# Nanobody mutations against a Flavobacterium BON domain-containing protein

The target is a BON domain-containing protein from an unclassified Flavobacterium.

Target sequence: MNAKKLSIGLLMVAAIATSCKSSTEKDAAAKMTIEKTLDAGVNVMVKDGVATISGVFTDEAAREKTLKDIKATAGIKSVDDQTSLAQAPAIPSPEAIIIHADDQLNSDLKTVLSSFPNVHATVKDGIVTLTGSVERKVLPELMQAVNATHPKKVENQLQIK

Starting nanobody, numbered sequentially along the chain: QVQLVESGGGLVQPGRSLRLSCAASGYTVGDGWSAWYRQAPGKQRELVASIFSSGRTSYADSVKGRFTISRDNGKNTVYLQMNSLKPEDTAVYYCNVGFGKYWGQGTQVTVSS

Backbone model:
């Protein structure tokens, strides 16, 4: 009854299980570490040391920092960046207003003002200066649309007819 | 919670028309300024058309005469009728309501000859 039941099969099974656990455990640990630092709306998946990151950032500097931090995380071999930048303006606050580039603001204002032929806007450093004329009953509507472009400040120099 | 559902995008030949719809829930679109933006690959988002609570409309020069923004307050829906489409109109189109506060997920429009 002494079959050639050598433990070769046991050794190979143990090696396979150990390899699979080690890789899966490394990926899970890396994912947990990365997730603690991610902004809302940004997700990560880690498989075989490849971090696939997806979602939307509101700030390119934050996106670049996050990608750099992920690359530096233990267990990460590479990063597959599938993120994008949100183009929507942030809701402004007094000192944390995210200023549109003046070109973007100029473009949006040109469109807004296309139905206000006697109103002109100039933009410098996120500050919009409105000149020209507008009827009193139209002024609230105009100001609402201008503010929807999220300028840093609006300087109203309009003449009210 | 505010939700915007955009629809009506797709692939069309130049010269054809599409109508985009933005159905809102949790916000009354007739109470404020509503807009359509678009973003083409590698470009900044562009304000294309807007409609005010009063019914006044404004358009980007690149679409004026071809696109019409409208609103149905009974269906709580904002529309963009896009006629005479050009390859340059290829973009993801986003609905924006609530004076810039609420954004849809976007609908792809592709104009290819």
């Amino acid at each position: 009854m002494n079959a050639k039941k050598l433990s070769i099969g046991l050794l190979m099974v143990a090696a396979i299980a150990t390899s699979c656990k080690s890789s899966t455990e490394k990926d899970a640990a890396a994912k947990m570490t990365i997730e603690k630092t991610l902004d809302a709306g940004v997700n990560v998946m880690v498989k075989d040391g490849v971090a696939t990151i997806s979602g939307v950032f509101t700030d390119e500097a934050a996106r670049e920092k996050t990608l750099k931090d992920i690359k530096a995380t233990a267990g990460i071999k590479s990063v597959d960046d599938q993120t994008s930048l949100a183009q929507a303006p942030a809701i402004p606050s007094p000192e944390a207003i995210i200023i549109h580039a003046d070109d973007q603001l100029n473009s949006d204002l040109k469109t807004v003002l296309s139905s206000f032929p006697n109103v002109h806007a100039t933009v410098k450093d996120g500050i919009v200066t409105l000149t020209g004329s507008v009827e009193r009953k139209v002024l609230p509507e105009l100001m609402q649309a201008v503010n929807a472009t999220h300028p840093k400040k609006v300087e109203n120099q309009l003449q009210i007819k | 919670q505010v939700q915007l559902v955009e629809s009506g995008g797709g692939l069309v030949q130049p010269g054809r028309s599409l109508r985009l719809s933005c159905a809102a829930s949790g916000y009354t679109v007739g109470d404020g300024w509503s807009a359509w933006y678009r973003q083409a690959p590698g470009k900044q988002r562009e304000l294309v058309a807007s409609i005010f609570s009063s019914g006044r409309t404004s358009y980007a020069d690149s679409v004026k005469g071809r696109f019409t923004i409208s609103r149905d307050n009974g269906k709580n829906t904002v529309y963009l009728q896009m006629n005479s489409l050009k390859p340059e109109d290829t973009a993801v189109y986003y609905c924006n309501v609530g004076f810039g506060k609420y954004w849809g997920q976007g609908t792809q429009v592709t104009v290819s000859s």

All structures and changes in binding described here are computed predictions, not measurements.

1. S58T, in the binder's CDR2, is predicted to be tolerated, with no real gain, so the starting design stays. Both side chains rest against target V112. Serine hydrogen-bonds to target S115 and the V112 backbone, while threonine bonds to the T111 backbone, apparently an even trade.

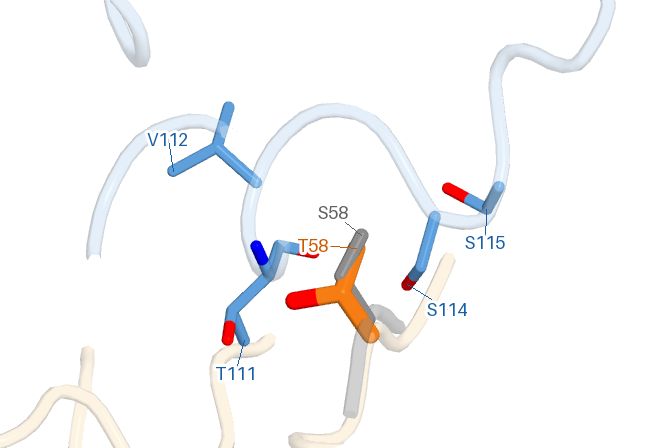
S58T beside target T111, V112, S114 and S115, with the old side chain in gray, the new one in orange and target residues in blue. Dashes in these pictures mark polar contacts in a single prediction; the discussion ignores those that don't recur across predictions.

2. With F52D in CDR2, predicted affinity falls steeply. The phenylalanine lies against target F116, E141 and A145, whereas the mutant cannot be placed reliably. Aspartate probably suffers both from losing nonpolar surface and from bringing a negative charge near E141.

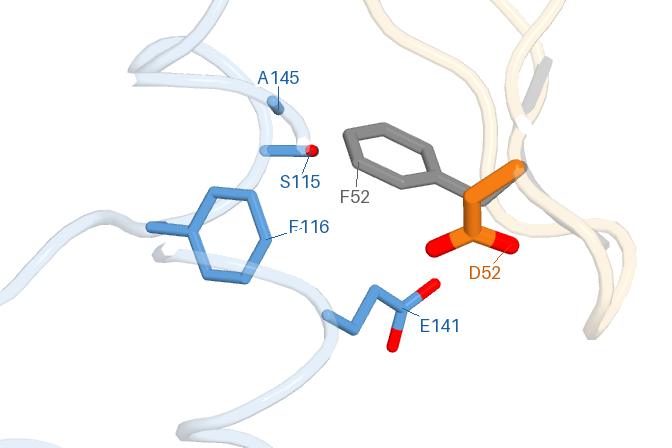
F52D laid onto the earlier pose, with target S115, F116, E141 and A145.

3. Y59V/G100I, in CDR2 and CDR3, is predicted to be damaging. Beforehand, the backbone of binder Y59 hydrogen-bonds to target S114, and binder G100 grazes target H150. The mutant has no dependable pose, and the effects of the two mutations cannot be separated.

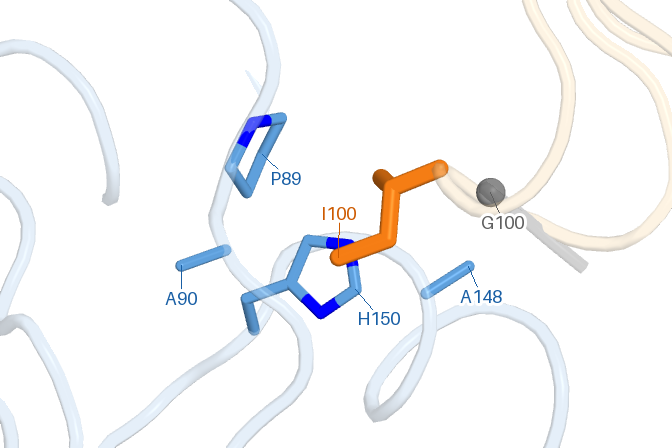
G100I laid onto the earlier pose, with target P89, A90, A148 and H150.

4. S54G/R56G removes two CDR2 side chains, and the modelled interface deteriorates. Binder S54 gives up its hydrogen bond to target E141, and binder R56 its bond to the target S115 backbone and its packing against S115 and F116. The nanobody shifts and reaches E141 through its S53 backbone and F99, which seems too little to compensate.

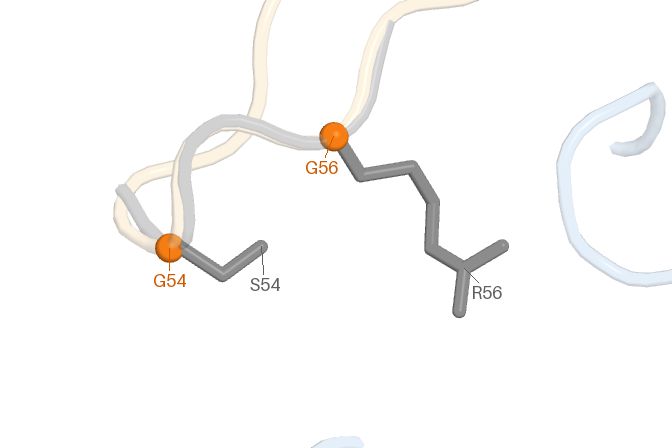
S54G/R56G with the old binder laid onto the new pose and no target residue near enough to draw.

5. G100K in CDR3 makes predicted affinity fall. The glycine only brushes target H150, and the lysine mutant's placement is uncertain, so contacts offer little explanation. The loop may need glycine's small size or backbone freedom.

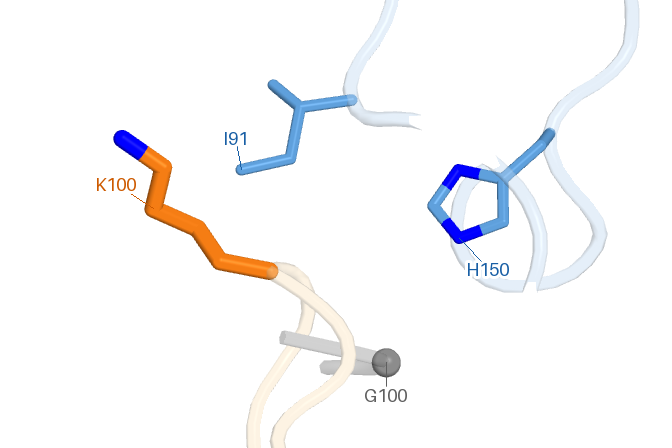
G100K laid onto the earlier pose, with target I91 and H150.

6. Y59S leaves predicted affinity essentially unchanged and is not kept. The pose moves, and this CDR2 position exchanges its backbone hydrogen bond to target S114 for glancing contact with T111 and S114. The tyrosine ring appears dispensable here.

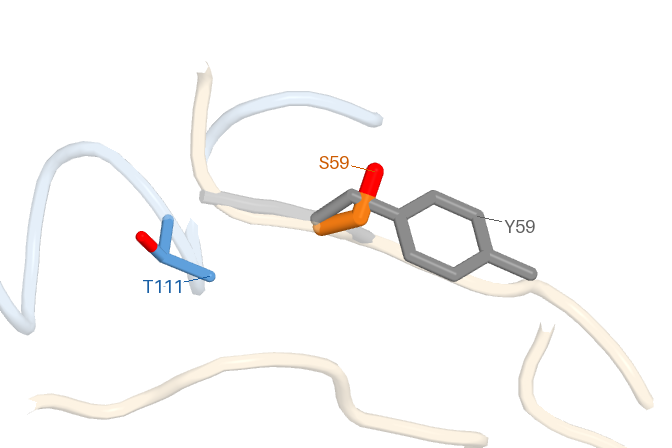
Y59S near target T111, with the old binder laid onto the new pose.

7. R56K is predicted to be advantageous, and this mutant becomes the best design so far. Like arginine, lysine lies against target S115 and F116 and bonds to the S115 backbone. The gain may come from the accompanying shift: the backbones of binder W33 and S53 now bond to target E141, and binder F52 reaches target L142. Bonds from binder R45 to target Q104 and from binder S54 to E141 are lost.

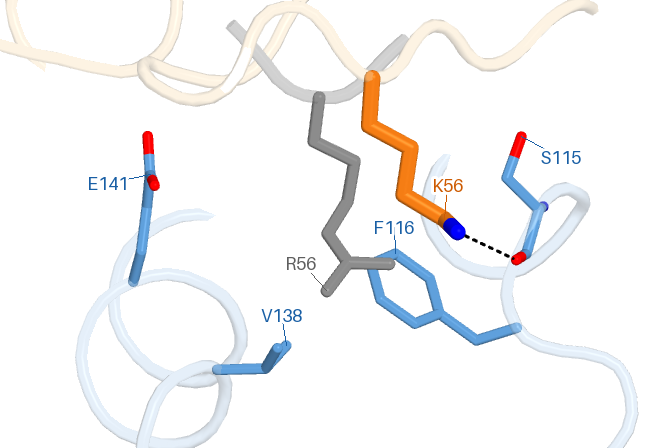
R56K with target S115, F116, V138 and E141.

8. When F99P is added to the R56K design, the modelled interface deteriorates sharply. The CDR3 phenylalanine packs against target E141 and Q144, while proline scarcely reaches Q144. The nanobody gains some contacts as it moves, but its F52 leaves target L142 and its K56 leaves target F116. Proline's constrained backbone may distort the loop.

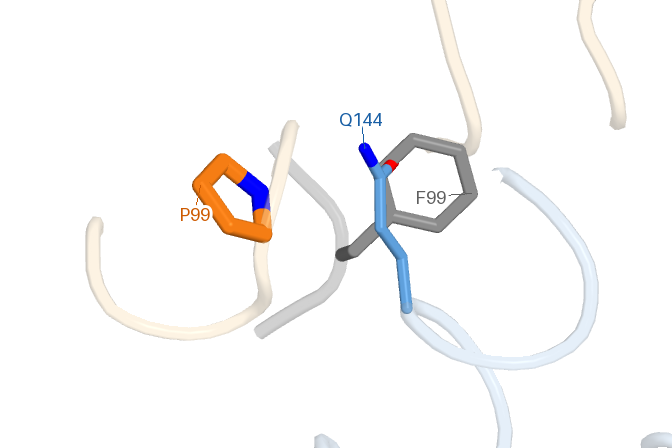
F99P near target Q144, with the old binder laid onto the new pose.

9. W33Y in CDR1 is predicted to be damaging. Tryptophan covers A145 and A148 on a target helix, and its backbone bonds to target E141. Of these contacts, tyrosine retains only A145. Alanines leave a shallow nonpolar surface that the larger ring probably covers better.

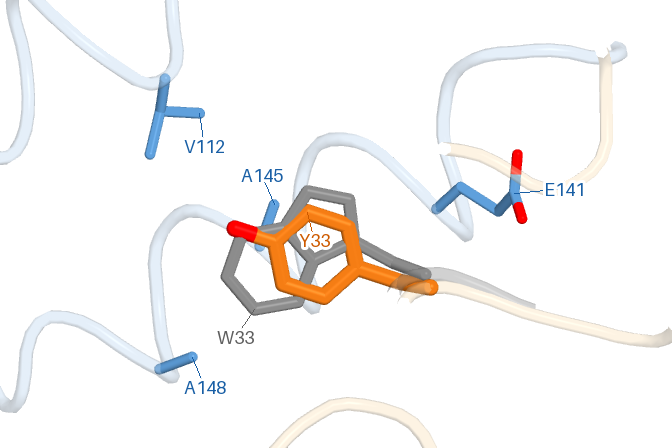
W33Y with target V112, E141, A145 and A148, the old binder laid onto the new pose.

10. With F99N, predicted affinity rises, making R56K/F99N the best design so far. Asparagine stays against target Q144 but no longer packs against E141. In the adjusted pose, new hydrogen bonds join binder S54 to target E141, binder S58 to the target T111 backbone, and the binder G100 backbone to target H150. These may outweigh the losses, which include the backbone bond from binder W33 to E141.

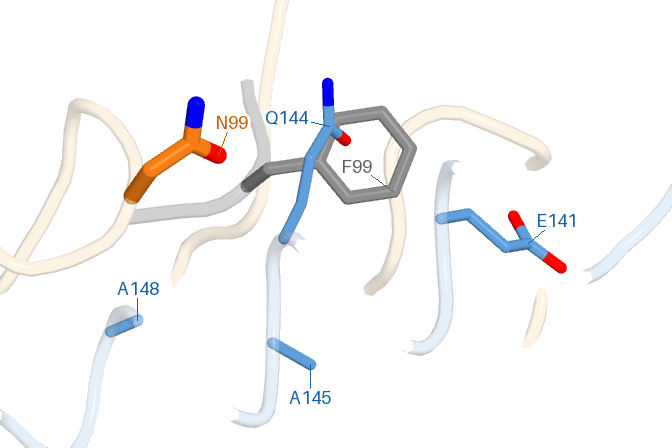
F99N with target E141, Q144, A145 and A148.

11. G32K/F52L alters CDR1 and CDR2, and predicted affinity falls. The glycine grazes target Q144, whereas lysine finds no lasting partner. Leucine keeps target E141 and A145 and trades F116 for Q144. As the pose changes, binder K56 loses its packing against target S115 and F116, and binder W33 slides off target A145. Neither mutation can be blamed alone.

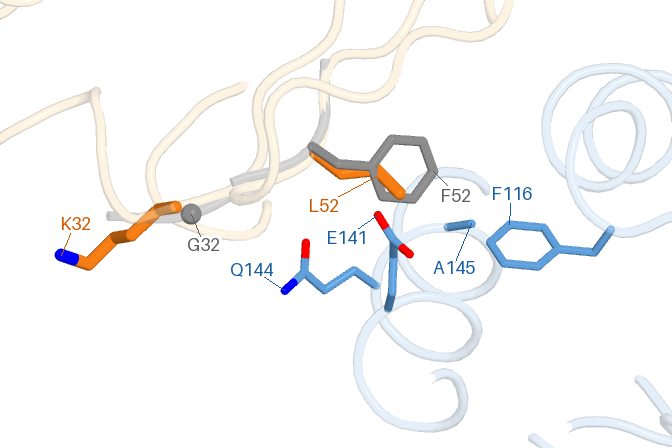
G32K/F52L with target F116, E141, Q144 and A145, the old binder laid onto the new pose.

12. Under W33F, the modelled interface deteriorates. Phenylalanine still touches target A145 and A148, so its own contacts do not explain the result. The nanobody shifts, and its K56 gains a salt bridge to target E141 but leaves F116. Together with W33Y, this suggests that a smaller aromatic ring cannot stand in for tryptophan.

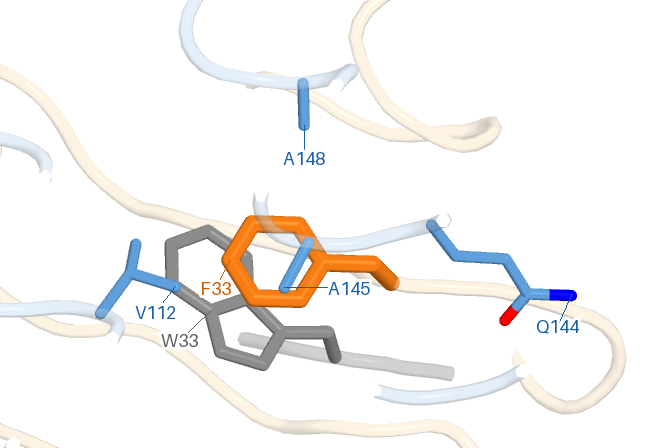
W33F with target V112, Q144, A145 and A148.

13. N99Q is predicted to be damaging, so asparagine stays. Both amides sit against target Q144, and the altered pose even adds a backbone hydrogen bond from binder L47 to target T111. The contacts do not show why the longer side chain fares worse.

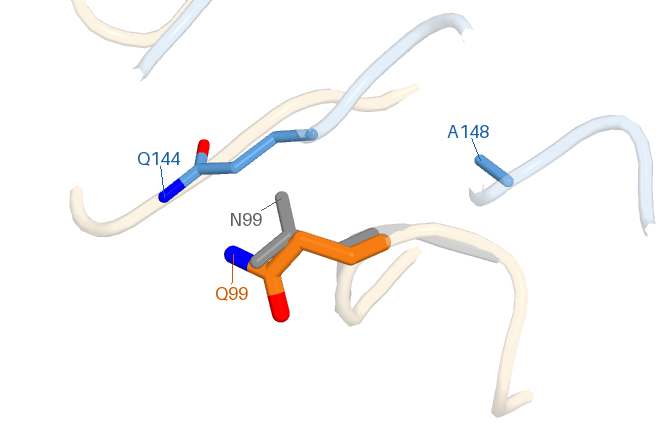
N99Q near target Q144 and A148, with the old binder laid onto the new pose.

14. F52I/K56R improves the modelled interface, and both mutations are carried forward with N99. Isoleucine keeps target E141 and A145 but gives up F116. The restored arginine lies along target S115 and F116, adding a bond to the S115 backbone and a salt bridge to E141. Binder W33 and S53 now engage target Q144, which binder N99 releases. Since lysine was preferred earlier alongside F52, the smaller isoleucine may let arginine sit more favorably, though neither mutation is tested alone in this background.

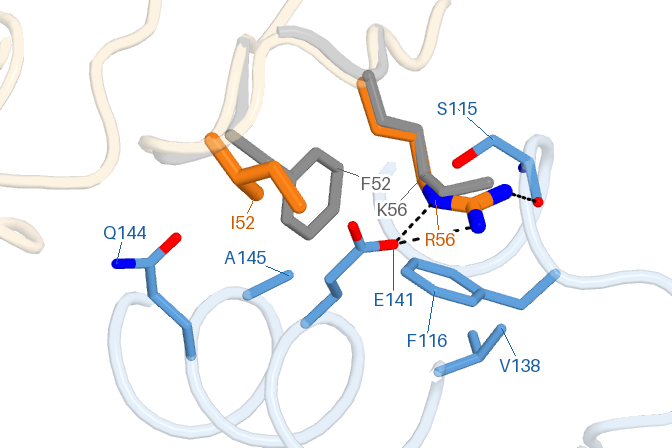
F52I/K56R with target S115, F116, E141, Q144 and A145, the old binder laid onto the new pose.

15. After R56F, predicted affinity falls far below that of the best design so far. No trustworthy pose emerges for the mutant. Phenylalanine could in principle pack against target F116, but it can supply neither arginine's hydrogen bond to the target S115 backbone nor its salt bridge to E141, a likely reason for the drop.

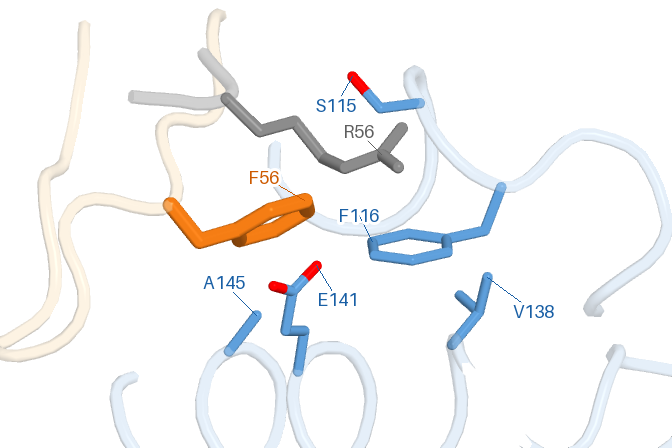
R56F with target S115, F116, V138, E141 and A145.

16. R56A/Y102L is predicted to be severely damaging. Alanine reduces the arginine's network to a faint touch on target S115, and the displaced nanobody loses backbone bonds from its R45 and L47 to target Q104 and T111. CDR3 position 102 has no stable target contact before or after. That points toward R56A as the cause, although an indirect effect of Y102L remains possible.

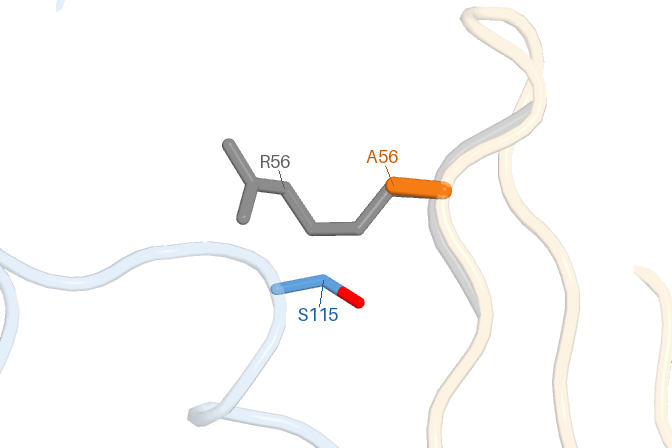
R56A near target S115, with the old binder laid onto the new pose.

17. With R56I/G100L, the modelled interface deteriorates greatly. Isoleucine holds on to target F116 but loses S115 and the salt bridge to E141. Leucine leans against target H150 in place of glycine's backbone hydrogen bond. Both sites are left with packing where they had polar bonds, and either could contribute to the decline.

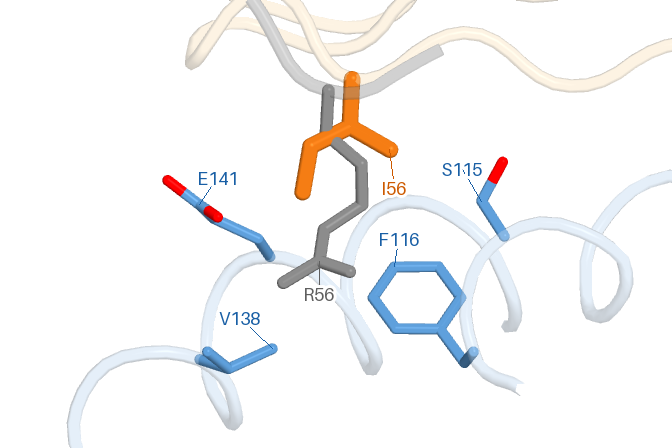
R56I with target S115, F116, V138 and E141.

18. S53I in CDR2 causes predicted affinity to fall. Serine hydrogen-bonds to target Q144 through both backbone and side chain. In a shifted pose, isoleucine preserves the backbone bond, but its side chain can only rest against Q144. The target's amide seems to prefer a hydroxyl partner.

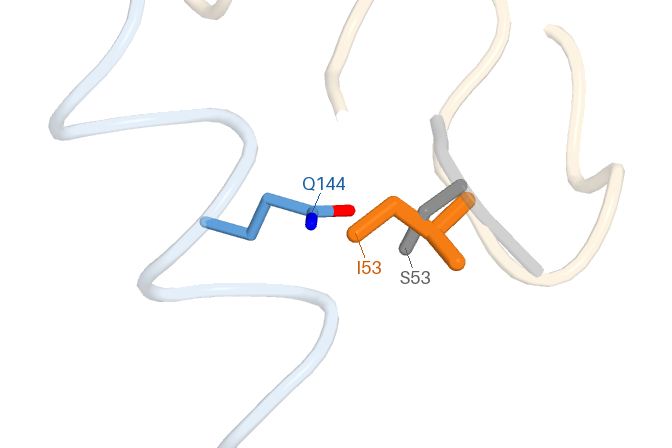
S53I near target Q144, with the old binder laid onto the new pose.

The best design overall is mutant 14, which differs from the start by F52I/F99N, position 56 having returned to arginine. Its predicted affinity is far above that of the starting nanobody, and its interface is modelled with confidence.

Final sequence: QVQLVESGGGLVQPGRSLRLSCAASGYTVGDGWSAWYRQAPGKQRELVASIISSGRTSYADSVKGRFTISRDNGKNTVYLQMNSLKPEDTAVYYCNVGNGKYWGQGTQVTVSS

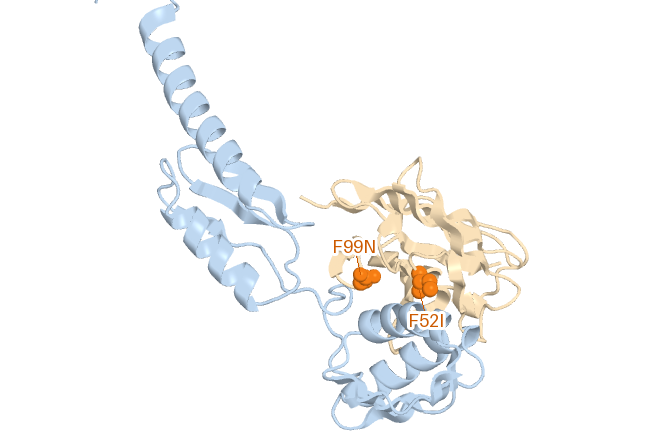
The whole final complex, with the target in pale blue, the binder in pale orange and the side chains changed by F52I/F99N as orange spheres.

The predictions favor a binder whose CDR2 bridges the target's helical stretches around S115 and E141. Binder position 56 calls for a long, positively charged side chain: lysine does better in the starting background, while arginine paired with I52 reaches target S115, F116 and E141 together. Position 52 suits a nonpolar residue against target E141 and A145. Small hydroxyl side chains at binder 53, 54 and 58 supply hydrogen bonds to target Q144, E141 and the V112 to S115 region, respectively, with threonine tolerated at 58.

Outside CDR2, the models prefer tryptophan at binder 33 over the target's A145 and A148, asparagine at 99 despite its lack of direct contact in the final pose, and glycine at 100, whose backbone bonds to target H150. The nanobody framework also contributes, though no mutant tests it: Q44, R45 and L47 meet the target helix from D103 to T111, D61 pairs with target K110, and Y94 and W103 lie on the target loop around P89.

The predictions argue against aspartate at binder 52, isoleucine at 53, short or purely hydrophobic residues at 56, smaller rings at 33, proline or glutamine at 99, and bulky residues at 100. Even conservative mutations can move the modelled pose, so each preference is best rechecked when a neighboring residue changes.